# Substitutions in a minibinder against a bacterial cupin protein

Target, a bacterial cupin type-2 domain-containing protein: MSVARHPRPPELEGVKKEEIVGKYVARFSDRQADWEAFEDAKIEGWKRAQHRFIGAGGSGKHDEQNVIPARAHTLSIMFVEPGQGNAPHTHEVEETFFVLKGHLDAFVEDDDGTRTTVRLGPWDCISCPPGVIHGYDNNSLEPVWFQVMLGKGRPEAMGYTDDELYQRRDAHLKEVSK

Starting design, a 78-residue minibinder: SRILSWPEVLKSASIMFINAAGSKYLDEFKAELNRRYAELKASGKEDPTDDDVDARLIQETIADFRAKYGTDSPEYRR

Co-folded model of the target and the binder:
Amino acid sequence: MSVARHPRPPELEGVKKEEIVGKYVARFSDRQADWEAFEDAKIEGWKRAQHRFIGAGGSGKHDEQNVIPARAHTLSIMFVEPGQGNAPHTHEVEETFFVLKGHLDAFVEDDDGTRTTVRLGPWDCISCPPGVIHGYDNNSLEPVWFQVMLGKGRPEAMGYTDDELYQRRDAHLKEVSK
Amino acid sequence: SRILSWPEVLKSASIMFINAAGSKYLDEFKAELNRRYAELKASGKEDPTDDDVDARLIQETIADFRAKYGTDSPEYRR
Repeated sequence: MSVARHPRPPELEGVKKEEIVGKYVARFSDRQADWEAFEDAKIEGWKRAQHRFIGAGGSGKHDEQNVIPARAHTLSIMFVEPGQGNAPHTHEVEETFFVLKGHLDAFVEDDDGTRTTVRLGPWDCISCPPGVIHGYDNNSLEPVWFQVMLGKGRPEAMGYTDDELYQRRDAHLKEVSK
Repeated sequence: SRILSWPEVLKSASIMFINAAGSKYLDEFKAELNRRYAELKASGKEDPTDDDVDARLIQETIADFRAKYGTDSPEYRR
């Protein structure tokens, strides 16, 4: 007699616990810091490292080995040094930041480019709804570590509000899709 | 609080300033921040090696430059 209360999806029927753990556990020690995951991250002032746990996040690296397959969301840990951050952008889904260590100045913008900023410390969270222009800066003198979730298994790449960054992103995405 | 050398603090502060206000007044910002840091050290009222103290000094100086030169818009970043 089975003790499971909810049926598995078909692709997991008969899959044993050892394979589940092997596929659906990701350890921080197995992550490589990815300083080139995003087009803005290549520019001084926006540098950050993505550590991918579930899916690709906004990096577009959807077929990476050693990452938990995404279903309904992605999950990454971001590392940002003093003075660095993330250019203003949108996503077509919810994006959350949950701070683990350090402080993060998260901002949202109206369409005219005016900005409101909120400082988040450890265990604080912001949710950025779809289409809301947002980003962040580390305005402290300590590194910040925070969780990033995107509310889709395979989200689109970041929609930078800066036209030059947006064009660079498009060029990069076309190149890696070849 | 960790202890950074002043050149390291100034590097981070310069990046923060460029992100917040652009590069046009960067030299003036660095000169004013150095001046304020010297005054802070001379006062003896706060620990000049405390990261929170230095971070506040930086942000106050950035805010003053934004107010003075009208650089409150994101178009001044990078």

The site is made mostly of target loops and strands. In the starting design, binder helix 1 lies along the target's Gly45, Pro82 and Gly83, helices 1 and 3 both meet its Asn139 and Leu141, and the binder's C-terminal loop reaches its Trp46.

All structures and binding outcomes here are computed predictions, not measurements. Each round compares a variant with the reference, the best design so far, beginning with the starting design.

## Round 1: Arg2Trp

In simulations of the complex, the Arg2Trp variant is predicted to bind more favorably than the reference. Arg2, in the binder's N-terminal loop, has no lasting contact with the target, whereas tryptophan rests against target Glu142 and Pro143. Its flat ring probably suits the proline surface better than a flexible, charged chain does. Trp2 is carried forward.

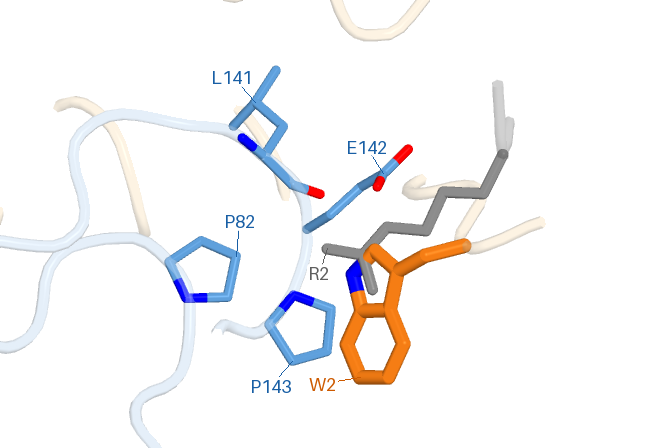
Arg2Trp, with the old side chain in gray, the new one in orange, and target Pro82, Leu141, Glu142 and Pro143 in blue. Each close-up shows one of several predicted models, with close polar atoms joined by dashes; some don't hold up in repeat predictions, and the text doesn't count them.

## Round 2: Gln59Glu

Computed for Gln59Glu: much weaker binding to the target. Gln59, on binder helix 3, sits against target Asn139, but the variant cannot be placed reliably, so its contacts are unknown. Glutamate is nearly the same shape as glutamine, which points to the added negative charge or the missing hydrogen-bond donor as the cause. Gln59 stays.

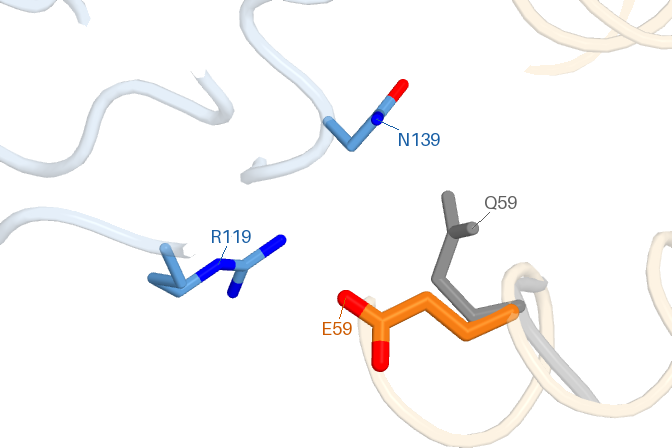
Gln59Glu near target Arg119 and Asn139, with the variant laid onto the earlier design's pose.

## Round 3: Tyr76Leu

According to the prediction, the Tyr76Leu variant binds worse than the reference. Tyr76, in the binder's C-terminal loop, lies against target Trp46 and Pro88. With leucine, no dependable arrangement of the complex emerges. An aromatic side chain may cover these rings better than a smaller, branched one, and Tyr76 is retained.

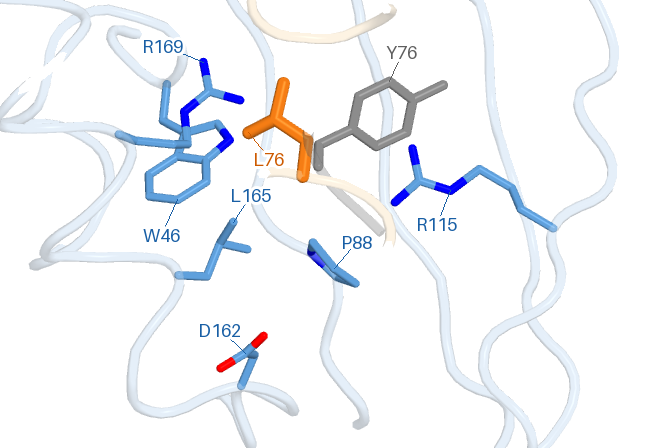
Tyr76Leu among target Trp46, Pro88, Arg115, Asp162, Leu165 and Arg169.

## Round 4: Asn19Lys

Asn19Lys versus the reference: the variant is predicted to bind far more tightly. Asn19, on binder helix 1, hydrogen-bonds to the backbone of target Gly45 and Gly83. Lysine keeps those bonds, lies along target Gly45 and Trp46, and forms a salt bridge with target Asp137. Its reach and positive charge likely explain the gain, since it serves the backbone and the acid at once. Lys19 joins the reference.

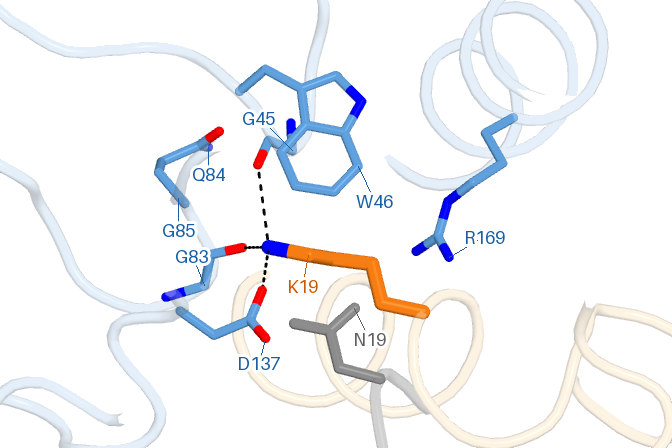
Asn19Lys with nearby target residues, including Gly45, Trp46, Gly83 and Asp137.

## Round 5: Ser12Ile

With Ser12Ile, modelled affinity for the target increases. Ser12, on binder helix 1, touches target Pro82, while isoleucine spans both Pro82 and Leu141. Binder Met16 gives up its own contact with Pro82, but the extra nonpolar packing appears to outweigh that loss. Ile12 is kept.

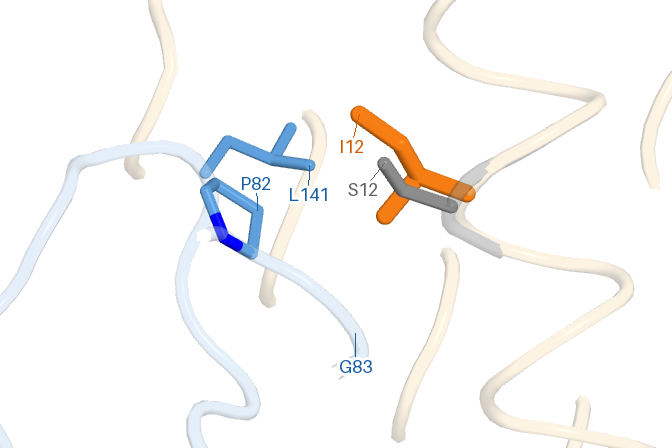
Ser12Ile beside target Pro82, Gly83 and Leu141.

## Round 6: Asp54Leu

Of the reference and the Asp54Leu variant, neither is the better predicted binder. Asp54, on binder helix 3, only grazes target Leu141, and leucine settles against it. The pairing is chemically sensible, and the contacts do not explain why it brings no clear gain. The reference keeps Asp54.

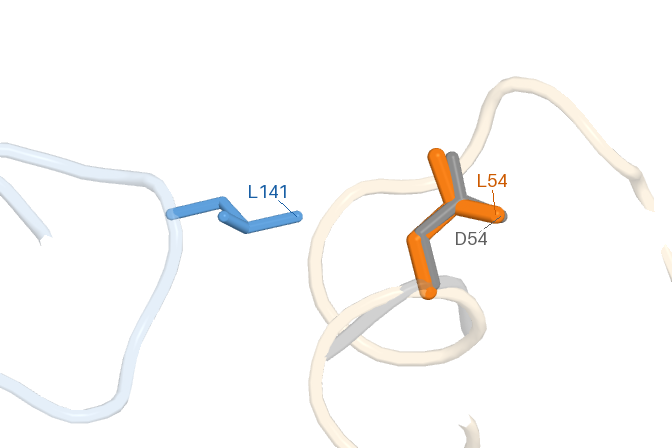
Asp54Leu next to target Leu141.

## Round 7: Arg78Leu

In the modelled complex, the Arg78Leu variant binds about as favorably as the reference. Arg78, the binder's last residue, brushes target Gly113 and Asp162, and leucine leans on Asp162. A nonpolar group probably gains little from an acidic neighbor at the end of a chain. The substitution is set aside.

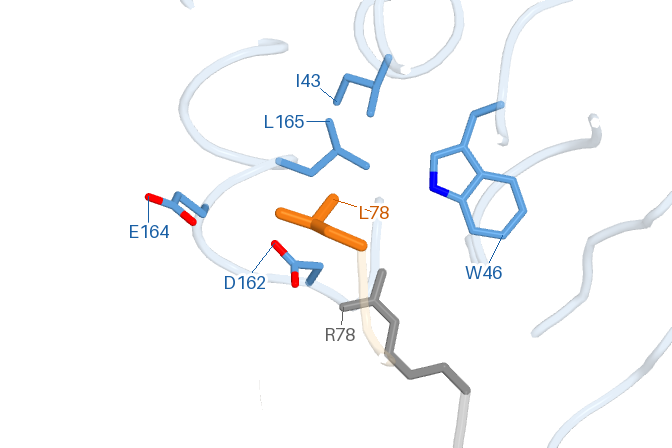
Arg78Leu near target Ile43, Trp46, Asp162, Glu164 and Leu165, with the old binder laid onto the new pose.

## Round 8: Arg77Asn

Computed for Arg77Asn: essentially unaltered binding. Arg77, in the binder's C-terminal loop, skims target Glu109, Gly113 and Arg115, and asparagine finds no consistent partner. Such faint contacts seem to cost little when removed. Arg77 remains.

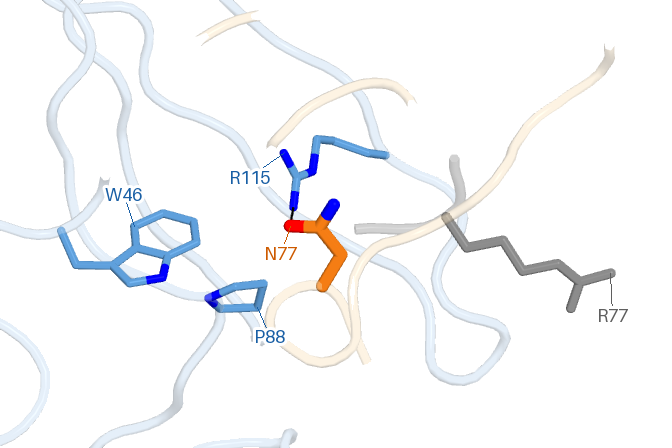
Arg77Asn near target Trp46, Pro88 and Arg115, with the old binder laid onto the new pose.

## Round 9: Met16Thr

The prediction has the Met16Thr variant binding far worse than the reference. Met16, on binder helix 1, fits against target Gly83 and Asn139, which threonine hardly reaches. Binder Lys19 also loses a hydrogen bond that it makes in the reference to the backbone of target Gln84. The short, branched side chain probably leaves a gap, so Met16 stays.

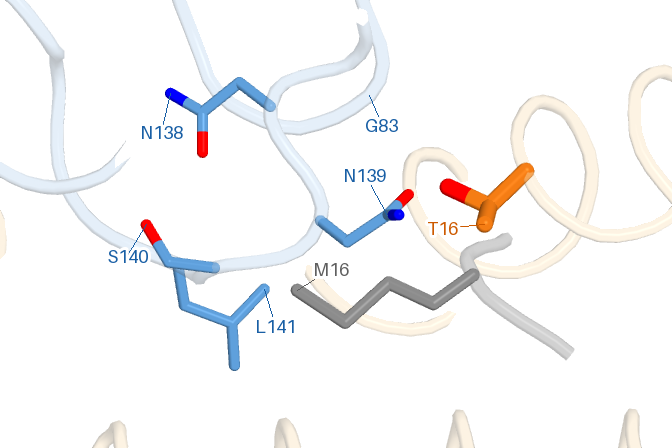
Met16Thr facing target Gly83, Asn138, Asn139, Ser140 and Leu141.

## Round 10: Ile15Arg

Set against the reference, Ile15Arg is expected to bind much more weakly. Ile15, on binder helix 1, contacts target Glu44 and Gly83. Arginine stays against Glu44 and adds a salt bridge to it, but leaves Gly83. The charge pair apparently cannot replace close nonpolar packing over the glycine. Ile15 is retained.

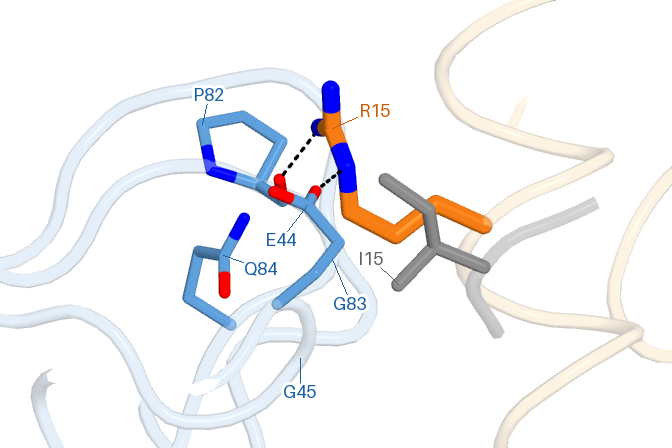
Ile15Arg with target Glu44, Gly45, Pro82, Gly83 and Gln84.

## Round 11: Met16Val

The Met16Val variant's predicted affinity falls sharply. Valine keeps methionine's contact with target Asn139 but not with Gly83, and binder Gln59 comes away from Asn139. Since nonpolar valine fails as threonine does, polarity alone is an unlikely cause. Both are short and branch near the backbone, which limits reach and suits a helix less well. The reference keeps Met16.

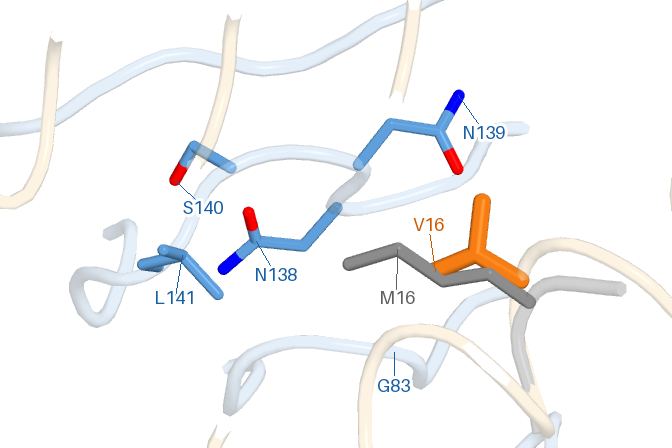
Met16Val facing target Gly83, Asn138, Asn139, Ser140 and Leu141.

## Round 12: Gln59His

Between the reference and the Gln59His variant, the prediction favors neither. Histidine keeps glutamine's packing against target Asn139 and adds a hydrogen bond to its backbone. Meanwhile, binder Trp2 loses target Pro143, and binder Lys19 its bond to the target's Gln84 backbone, so the changes may offset each other. Tolerance of a mostly neutral hydrogen-bond donor fits the reading of round 2. Gln59 remains.

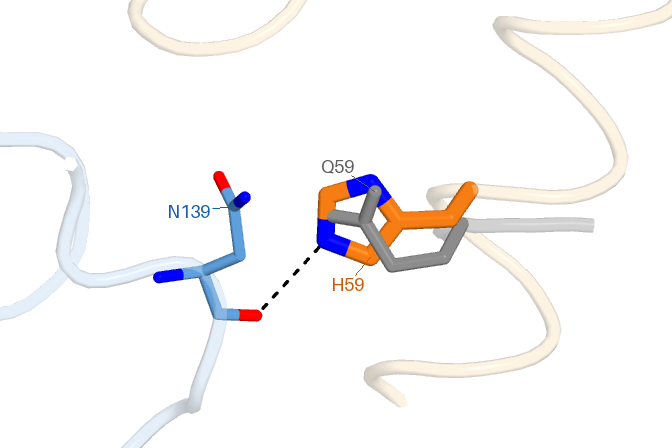
Gln59His next to target Asn139.

## Round 13: Ile15Asn

In simulations, the Ile15Asn variant is predicted to bind far less favorably than the reference. Asparagine touches target Glu44 and hydrogen-bonds to it, but lacks isoleucine's contact with target Gly83. Arginine makes a similar trade, which suggests that nonpolar coverage of Gly83 matters more than a polar link to Glu44. Ile15 stays.

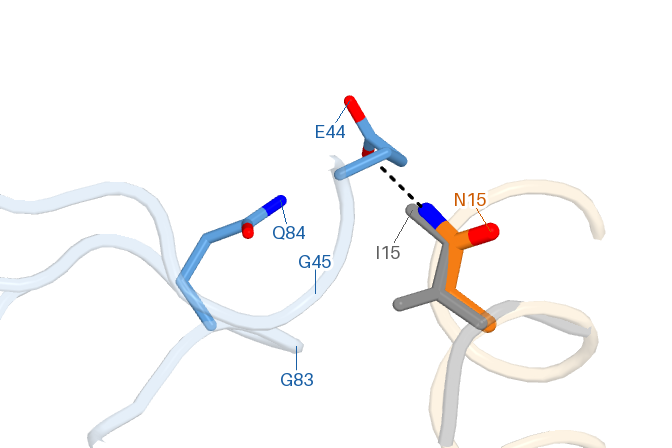
Ile15Asn with target Glu44, Gly45, Gly83 and Gln84.

## Round 14: Glu75Tyr

Computed for Glu75Tyr: tighter binding to the target. Glu75, in the binder's C-terminal loop, has no stable target partner. Tyrosine nestles against target Trp46, Asp162 and Leu165, and its backbone hydrogen-bonds to target Arg115.

The pose shifts too: binder Tyr76 gains contact with Arg115, while binder Trp2 loses target Pro143 and binder Lys19 its bond to the target's Gln84 backbone. Aromatic packing plausibly drives the gain, perhaps helped by removing an acid near Asp162. Tyr75 is carried forward.

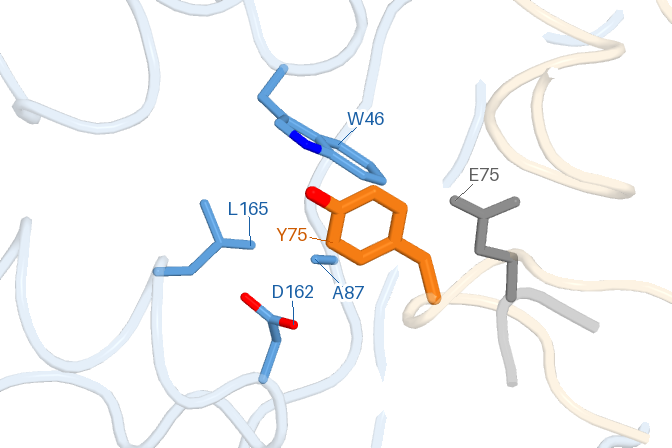
Glu75Tyr near target Trp46, Ala87, Asp162 and Leu165, with the old binder laid onto the new pose.

## Round 15: Asp51Asn and Asp54Leu

According to the prediction, the variant with Asp51Asn and Asp54Leu binds better than the reference. On binder helix 3, Asp51 touches target Leu141 but sits near the like charge of target Glu142. Asparagine keeps the contact without the charge. Leu54 presses against Leu141, which Asp54 only grazes, and binder Trp2 regains target Pro143.

Reduced repulsion and fuller packing may both contribute. Asp54Leu alone is neutral on an earlier reference and Asp51Asn is not tested alone, so the credit belongs to the pair. Both are kept.

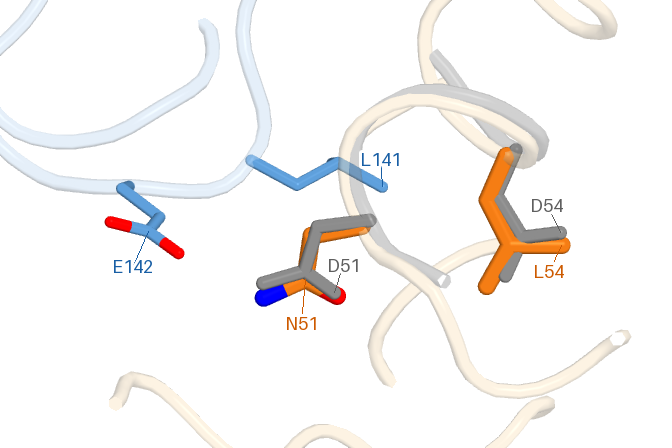
Asp51Asn and Asp54Leu beside target Leu141 and Glu142.

## Round 16: Arg77Met

Arg77Met versus the reference: the two are predicted to bind about the same. Binder Arg77 now has only glancing contact with target Gly113 and Thr161, and methionine has none that persists. As with asparagine, the position seems to contribute little. Arg77 remains.

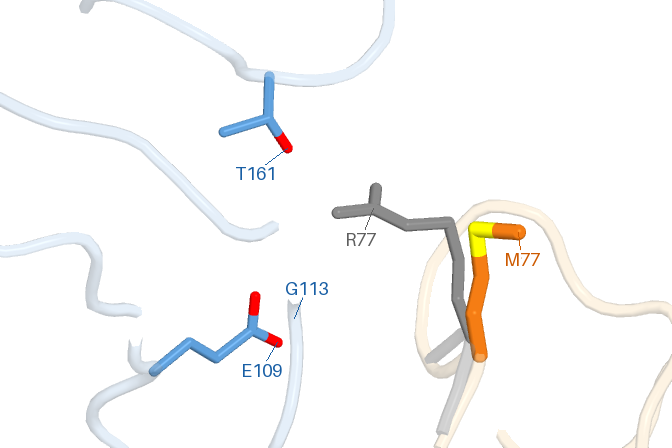
Arg77Met near target Glu109, Gly113 and Thr161.

## Round 17: Arg78Thr

With Arg78Thr, computed affinity is roughly maintained. Binder Arg78 now hydrogen-bonds to the backbone of target Asp112 and rests on Thr114, whereas threonine merely brushes target Gly113 and Thr114. The lost contacts may be worth little because a chain end tends to be mobile and exposed to water. Arg78 stays.

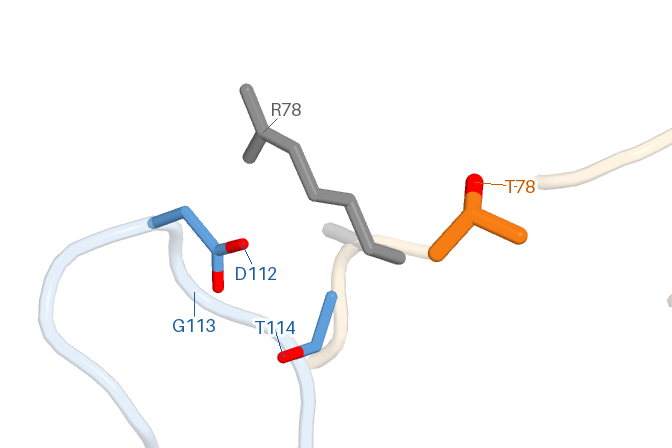
Arg78Thr near target Asp112, Gly113 and Thr114.

## The best-ranked design

The top variant in the series carries Arg2Trp, Ser12Ile, Asn19Lys, Asp51Asn, Asp54Leu and Glu75Tyr. It is predicted to bind far better than the starting design, and its interface is modelled with confidence.

Final sequence: SWILSWPEVLKIASIMFIKAAGSKYLDEFKAELNRRYAELKASGKEDPTDNDVLARLIQETIADFRAKYGTDSPYYRR

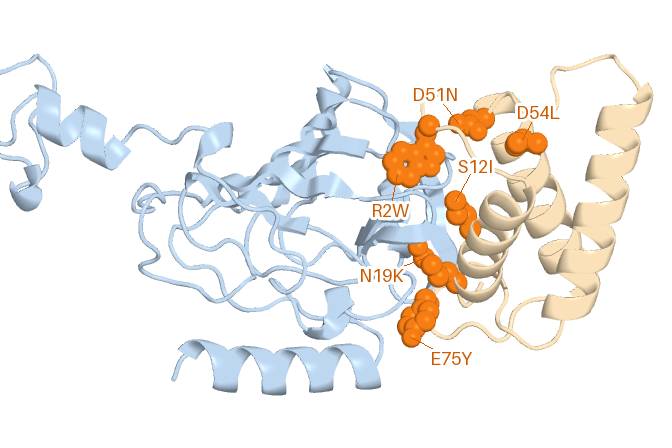
The whole final complex, with the target in pale blue, the binder in pale orange, and side chains that differ from the start as orange spheres.

## What this target wants from a binder

The predictions favor nonpolar coverage of target Pro82, Gly83 and Leu141. On binder helix 1, that means isoleucine at positions 12 and 15 and the long, unbranched methionine at 16. Binder Leu4, Val9, Leu54, Ala55 and Ile58 also surround Leu141, though the rounds show no individual gain from them.

Among polar positions on the binder, the predictions favor lysine at 19, where it reaches both the target backbone and Asp137, and glutamine or histidine at 59, against target Asn139. Near target Glu142, they prefer binder Asn51 with Leu54 to a pair of aspartates. In the binder's terminal loops they favor aromatic rings: Trp2 by target Pro143, and Tyr75 and Tyr76 around target Trp46 and Arg115. Binder positions 77 and 78 are indifferent to the substitutions tried.

The choices to avoid in the binder, on these predictions, are short, branched side chains at 16, polar or charged ones at 15, an acid at 59, and leucine in place of the ring at 76. A new salt bridge or hydrogen bond is most promising when the existing packing survives alongside it.